Designing a minibinder against BolA-like protein 2

The target is BolA-like protein 2 from Lygus hesperus, or possibly one domain of it. Its binding site spans a helical surface, a neighbouring strand and nearby loops.

Target sequence: MAITAEHLHQVLHKGIKYNNLIIQDITNPNCGTSFNIYMCSPTFDSLNMVKRHRMVYSILENEMPNIHALTLKLWSTEEWPRNSASIPTHLLNSDYGPSNGQDSNM

Starting binder, 75 residues: ESEVEELIEFAKELLEDSKEGKISPSFFVTQVRQLAEEMKEKGISSDPLEELLEAFKSGKSDKTIIEFLEELLEQ

Backbone model:
Amino acid sequence: MAITAEHLHQVLHKGIKYNNLIIQDITNPNCGTSFNIYMCSPTFDSLNMVKRHRMVYSILENEMPNIHALTLKLWSTEEWPRNSASIPTHLLNSDYGPSNGQDSNM
Amino acid sequence: ESEVEELIEFAKELLEDSKEGKISPSFFVTQVRQLAEEMKEKGISSDPLEELLEAFKSGKSDKTIIEFLEELLEQ
Repeated sequence: MAITAEHLHQVLHKGIKYNNLIIQDITNPNCGTSFNIYMCSPTFDSLNMVKRHRMVYSILENEMPNIHALTLKLWSTEEWPRNSASIPTHLLNSDYGPSNGQDSNM
Repeated sequence: ESEVEELIEFAKELLEDSKEGKISPSFFVTQVRQLAEEMKEKGISSDPLEELLEAFKSGKSDKTIIEFLEELLEQ
């Protein structure tokens, strides 16, 4: 079963509140399933880097066996304005936006 | 409270997850390397993770690697 960016979005949406979420599928023929994830979350405001990674890994535990590589850029609300400038501009159109806007479909 | 201590505990959990088949050994290596790079960017010592990666690359068993990490925490 291939893991898609949409699947990861659904799992993260259920598991954590976020203000910004960008999931880039970087899978290529020479590597297994791979993603870059950029997330800004108020939940991270009180968490250090290690705790942020632990939280995301826990949310994605059922997906991890099928992922070859995962790069996480996990920022607090205070860190987002400065660090988001490092996100390739073409990916900004892929931002799912705030999780509390969850009525994207129904 | 030390973020280094939390990092080592997290690396031990990832290693155990690899043993249980929840993540692959190659995923373990790539994630530990990424964590080490993020620690460097924040000005926090990445030496424990770099030593872990060297132990793993030298073919040490998961059990030996966990014992190595526990020794680092005792310092």

The binder's first helix lies against the target between N48 and Y57, while its second helix reaches the same surface and also the target's loop and strand from I67 to L72. All structures and binding effects here are computed rather than measured, so they may be mistaken. Each round mutates the running best, initially the starting design, and mutations are carried forward only when predicted binding improves.

1. Compared with the running best, does the version with E13->D, Q34->D and K42->A have better predicted binding? No, it is on a par. On the binder's first helix, D13 keeps the salt bridge to target R54. On the second, Q34 rests against target T71 and hydrogen-bonds to the backbone of L72, whereas the shorter D34 hydrogen-bonds to T71. A42 gives up only a faint contact with target M49. The retained charge and the replacement bond may explain the tie.

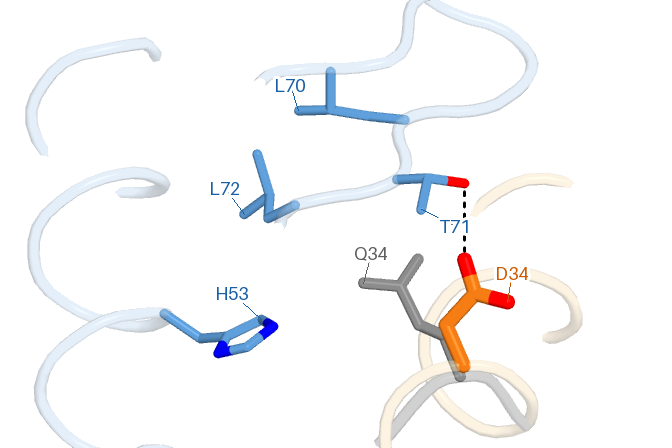
Q34->D is shown near target H53, L70, T71 and L72, with the old side chain gray, the new one orange and the target's residues blue. Dashes in these pictures mark polar contacts in a single prediction; the discussion ignores those that don't recur across predictions.

2. How would you characterise the effect of E9->Q, E13->W and E38->Y? It is unfavourable: predicted binding suffers. W13 trades the salt bridge with target R54 for packing against Y57, and Q9 loses a glancing contact with that same arginine. Y38 stays against target M49, but packing elsewhere on target N48, V50 and T71 thins. The lost charge pair is a plausible cause, though no mutation is tested alone.

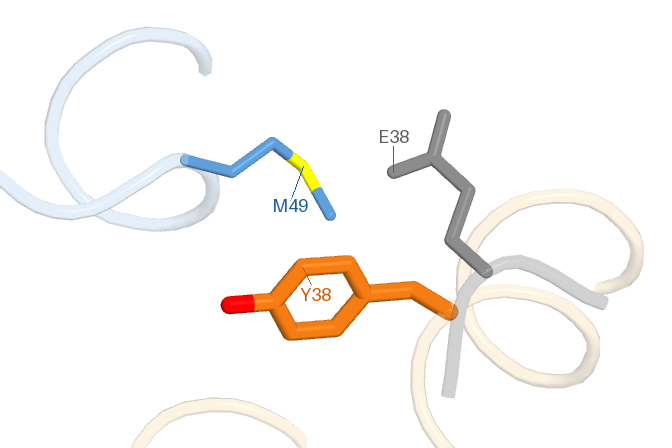
E38->Y is shown beside target M49, with the old binder laid onto the new pose.

3. Following F10->N, how does the binder compare with the running best? It is predicted to bind far worse. F10 projects from the binder's first helix and nestles among target V50, H53, R54 and Y57. With asparagine there, the binder cannot be placed reliably on the target. A small polar amide probably cannot replace the broad, nonpolar surface of the ring.

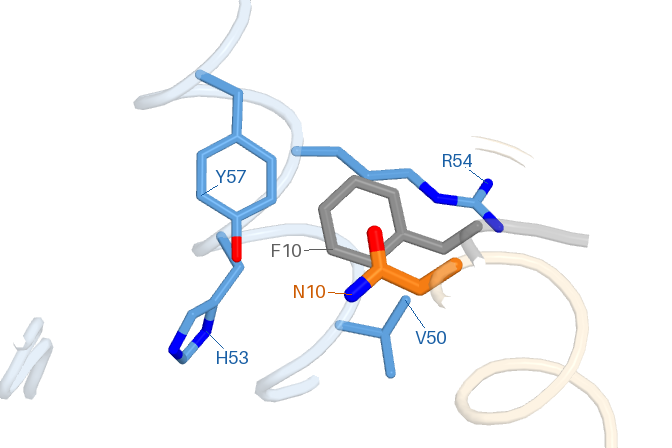
F10->N is shown among target V50, H53, R54 and Y57.

4. Do L14->I, Q31->E and E38->K improve on the running best? No, predicted binding is about level. I14 still touches target Y57, and K38 still touches target M49. On the binder's second helix, position 31 gives up hydrogen bonds to target Y57 and the L70 backbone for one to H53. Binder D17 meanwhile picks up a bond to target Y57, so gains and losses may cancel.

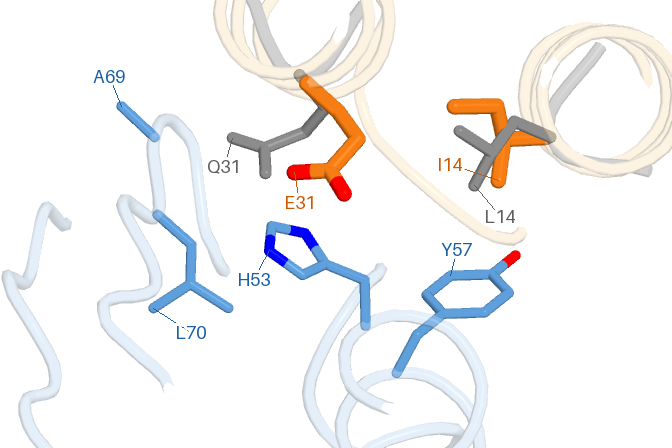
Q31->E and L14->I are shown with target H53, Y57, A69 and L70.

5. What effect does F10->G have on binding? A strongly unfavourable one is predicted, and no dependable bound arrangement emerges. Glycine removes the whole side chain that lies against target V50, H53, R54 and Y57. It also tends to destabilise helices, but the similar result with asparagine points to the missing ring as the shared cause.

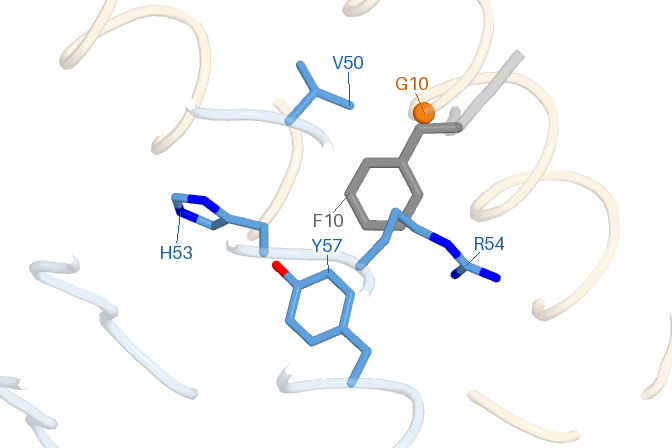
F10->G is shown among target V50, H53, R54 and Y57.

6. After E6->L, F10->S and E38->F, how does the binder measure up to the running best? Modelled binding is far worse, and the new contacts are uncertain. In the running best, E6 hydrogen-bonds to target N48 and pairs with K51, neither of which a leucine side chain can do, while binder E38 lies against target M49. Losing the binder's F10 could be enough by itself, so this round says little about the other mutations.

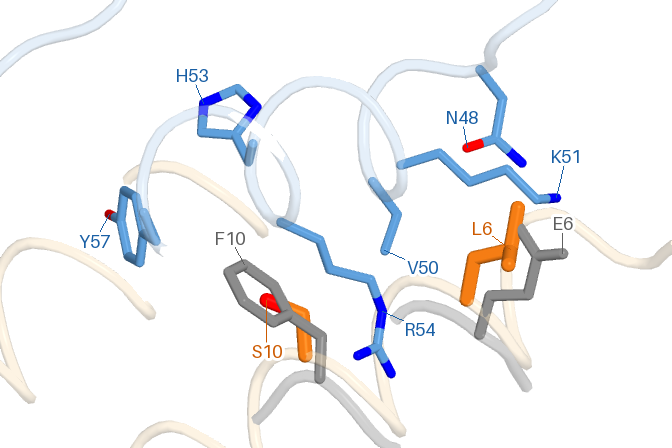
E6->L and F10->S are shown near target N48, V50, K51, H53, R54 and Y57, with the variant laid onto the earlier design's pose.

7. Does the L14->W version bind better than the running best? No, predicted binding declines. Both side chains reach from the first helix to target Y57, but with tryptophan present, binder F10 loses its contact with target H53. The bulky ring may disturb F10, one helical turn away. Binder K42 also gains a salt bridge to target E79 while coming close to the like-charged R52.

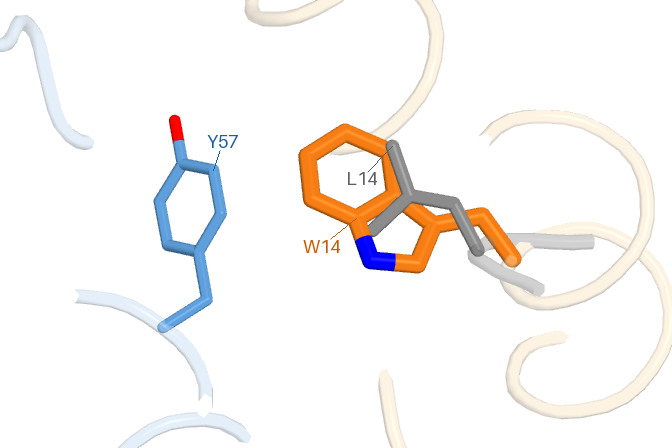
L14->W is shown beside target Y57.

8. How would you describe the effect of E3->S, E13->Y and K42->W? It is very unfavourable: predicted binding drops steeply. In the running best, E3 touches target N48 and bonds to the M49 backbone, E13 pairs with target R54, and K42 grazes target M49. The variant has no trustworthy placement. Removing two acidic contacts from the first helix may matter, but the blame cannot be apportioned.

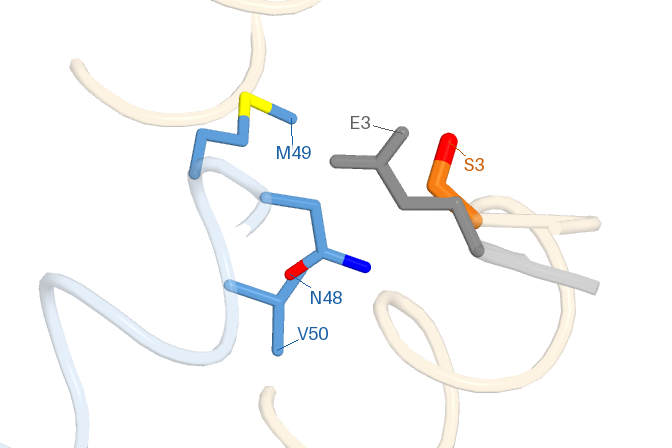
E3->S is shown near target N48, M49 and V50.

9. Following K22->Y, S26->R and L35->R, where does the binder stand against the running best? It is expected to bind far worse, and how it would sit is unclear. Binder K22, in the loop, only brushes target M64 and P65, as binder S26 does target H68. L35, on the second helix, presses against target H53. A long, charged arginine may fit that spot poorly, though the other mutations could contribute.

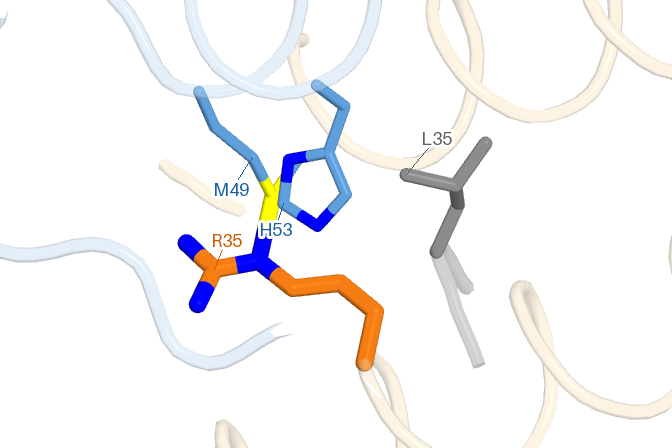
L35->R is shown near target M49 and H53.

10. Is binding improved over the running best by E6->K, E9->K and G21->A? No, it is predicted to decline sharply, with no convincing complex. Before mutation, binder E6 pairs with target K51, E9 skims target R54, and G21 in the loop skims target P65. Both lysines reverse a charge facing a positive stretch of the target, so repulsion is a reasonable inference.

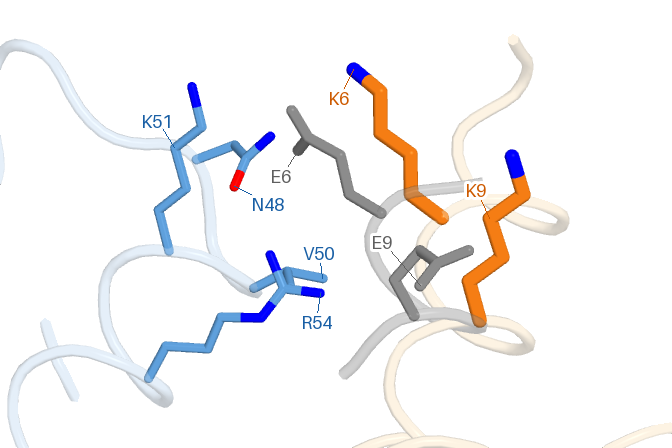
E6->K and E9->K are shown with target N48, V50, K51 and R54.

11. What do E3->V, E6->Y and M39->F do to binding? They are strongly unfavourable in the prediction, and the binder's position is unresolved. The original glutamates make polar contacts with target N48, K51 and the M49 backbone, while binder M39 leans on target M49. Lost polar contacts or crowding by the new rings could each be responsible.

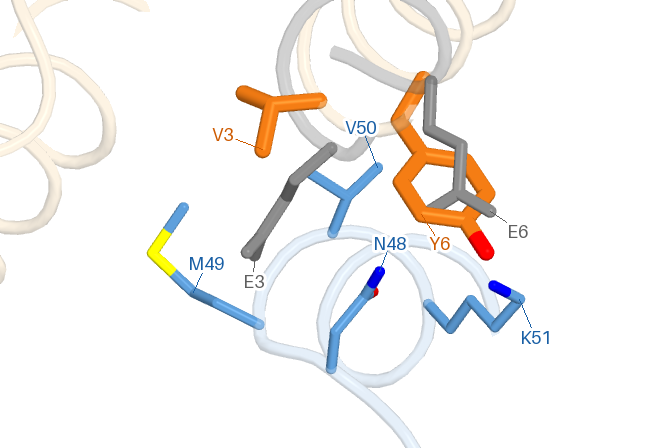
E6->Y and E3->V are shown near target N48, M49, V50 and K51, with the variant laid onto the earlier design's pose.

12. With M39->L alone, how does the binder compare with the running best? It is predicted to bind comparably. Leucine takes over the second helix's contact with target M49 at this position, suggesting that either medium-sized hydrophobic side chain will serve. Binder Q31 loses its hydrogen bond to the backbone of target L70 at no evident cost.

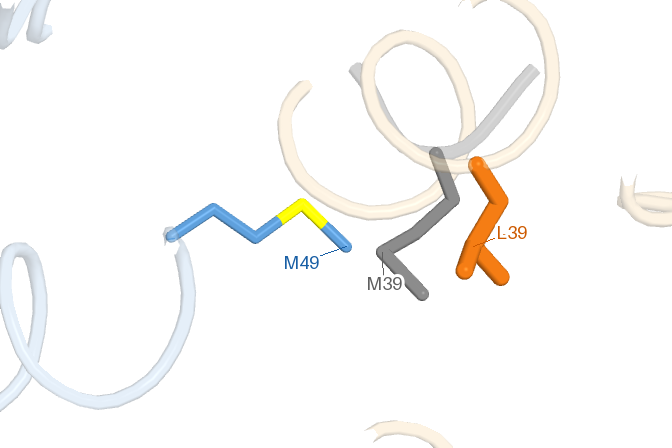
M39->L is shown beside target M49.

13. Does the version with E9->M, I23->A and L35->I outdo the running best? No, computed binding is on a par. M9 drops a marginal contact with target R54, and A23, in the loop, no longer reaches target M64. I35 keeps the packing against target H53, probably because isoleucine matches leucine in size and nonpolar character.

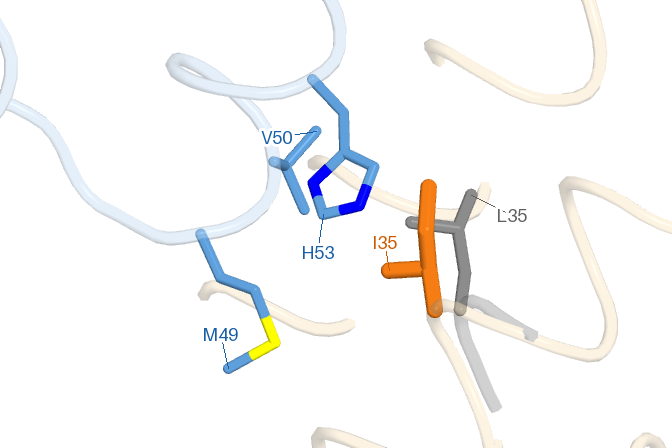
L35->I is shown near target M49, V50 and H53.

14. How would you characterise E6->I, L35->A and E38->S? They are highly unfavourable: predicted binding suffers badly, and the new contacts cannot be read with confidence. Isoleucine cannot reproduce the polar links from binder E6 to target N48 and K51. Alanine and serine shorten the side chains that meet target H53 and M49, respectively, so both binder helices may lose their hold together.

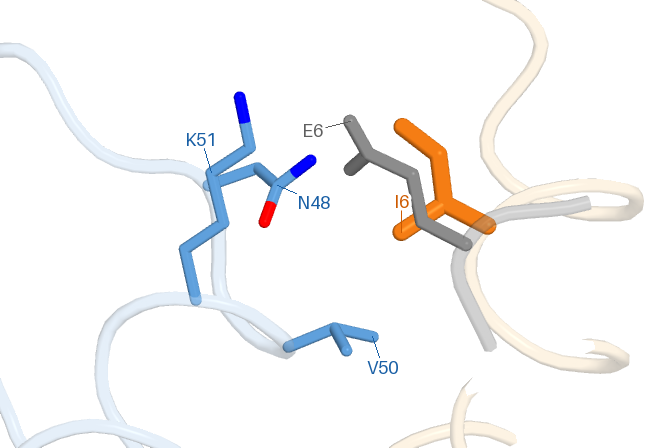
E6->I is shown near target N48, V50 and K51.

15. Following E38->Q, how does the binder fare against the running best? It is predicted to bind better and becomes the new running best. Q38 still lies against target M49 and adds a hydrogen bond to the backbone of L72, in the target's strand. Glutamine has glutamate's reach but can also donate a hydrogen bond, which likely explains the gain. Elsewhere, binder L35 gains contact with target M49, while binder I23 leaves target M64.

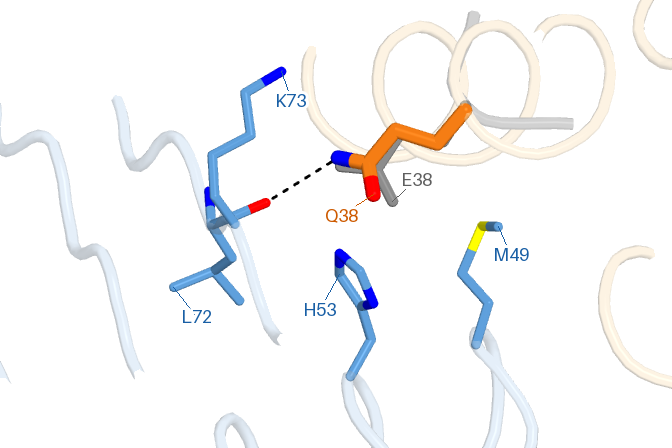
E38->Q is shown with target M49, H53, L72 and K73.

16. Compared with the running best, do E3->I, Q31->L and R33->I improve binding? Yes, predicted binding improves, and all three are carried forward alongside Q38. I3 gives up hydrogen bonds to the target backbone at M49 and V50 and sits against target N48 and V50. L31 loses the bonds to target Y57 and L70, making only light contact there, and position 33 has no lasting target contact before or after. Binder D17 now bonds to target Y57, and binder I23 settles against target Y57 and M64. Better packing may outweigh the lost bonds, but no single mutation can take the credit.

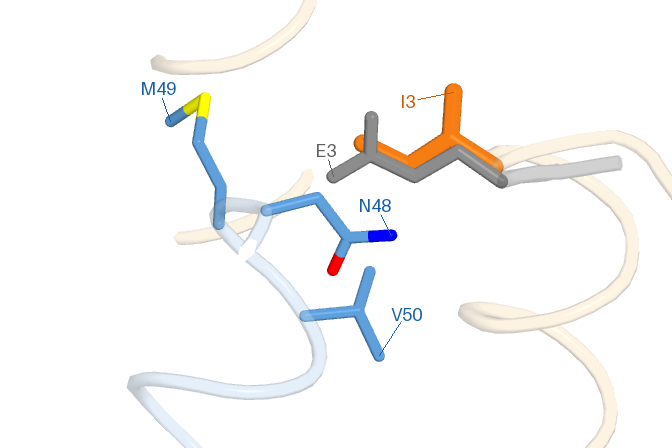
E3->I is shown near target N48, M49 and V50.

17. What is the effect of L35->Y? It is strongly unfavourable: modelled binding falls a long way. In the running best, L35 fits against target M49, V50 and H53, whereas tyrosine keeps only H53. Binder F27 also loses target I67, and binder K42 loses both target M49 and its salt bridge to E79. The larger ring probably shifts the second helix from its seat.

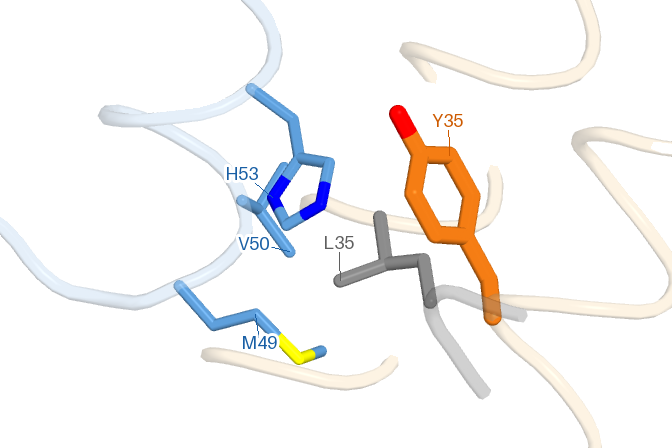
L35->Y is shown near target M49, V50 and H53.

18. When F10->N is made in the current running best, how do the two compare? The variant is predicted to bind far worse, as in round 3. N10 touches target R54 but lets go of V50, H53 and Y57. Binder D17, I23 and F27 all lose target Y57 too, and new contacts from binder L31 and Q34 do not compensate. This suggests that the phenylalanine also supports the packing around it.

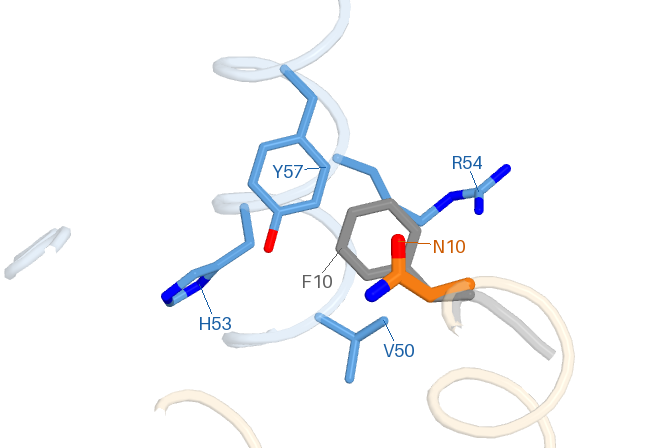
F10->N is shown among target V50, H53, R54 and Y57.

19. Does Q34->D alone improve on the running best? No, predicted binding is much the same, so it is not kept. Aspartate stays against target T71 but exchanges hydrogen bonds to target H53 and the L72 backbone for a salt bridge to K73. Binder S24 also gains a bond to the backbone of target H68. As in round 1, one set of polar contacts seems to substitute for another.

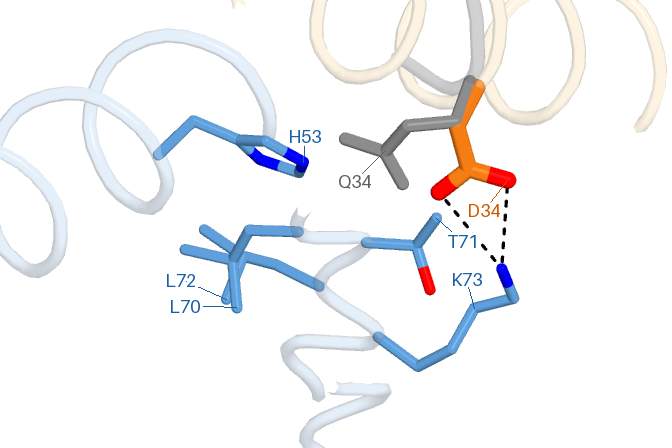
Q34->D is shown with target H53, L70, T71, L72 and K73.

The overall best is the design from round 16, carrying E3->I, Q31->L, R33->I and E38->Q. It is predicted to bind far better than the starting design, and its interface is modelled with confidence.

Final binder: ESIVEELIEFAKELLEDSKEGKISPSFFVTLVIQLAEQMKEKGISSDPLEELLEAFKSGKSDKTIIEFLEELLEQ

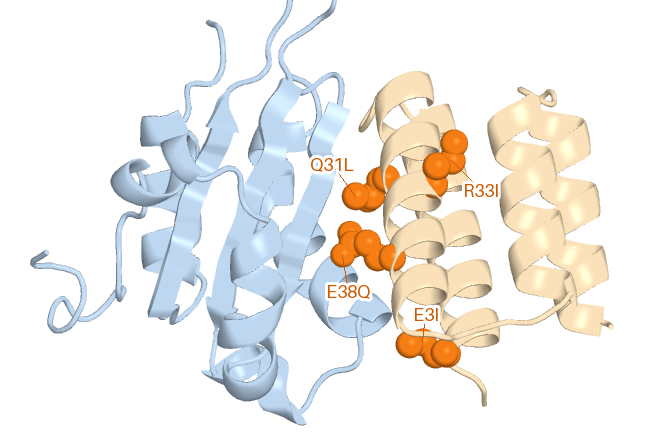
The whole final complex is shown with the target pale blue, the binder pale orange and the side chains that differ from the start as orange spheres.

What, then, does this target want? The predictions favour a hydrophobic centre with closely fitted side chains. Binder position 10 is best left as phenylalanine, against target V50, H53, R54 and Y57. Position 35 suits leucine or isoleucine beside target H53, as does position 14 beside target Y57. Binder F27 spreads across target Y57, M64 and I67 to L70, although no round tests it.

Around that centre, the predictions favour acidic residues at binder positions 6 and 13, facing target K51 and R54, on evidence from combined mutations only. Glutamine at 38, reaching the backbone of target L72, is the one gain traced to a single mutation, while I3, L31 and I33 are favoured as a group. There is latitude at binder position 34, for glutamine or aspartate, and at 39, for methionine or leucine.

The clearest things to avoid in the binder are asparagine or glycine at 10, tyrosine at 35 and, less severely, tryptophan at 14. More tentatively, the predictions disfavour lysines at 6 and 9, aromatic rings at 13, and arginine or alanine at 35.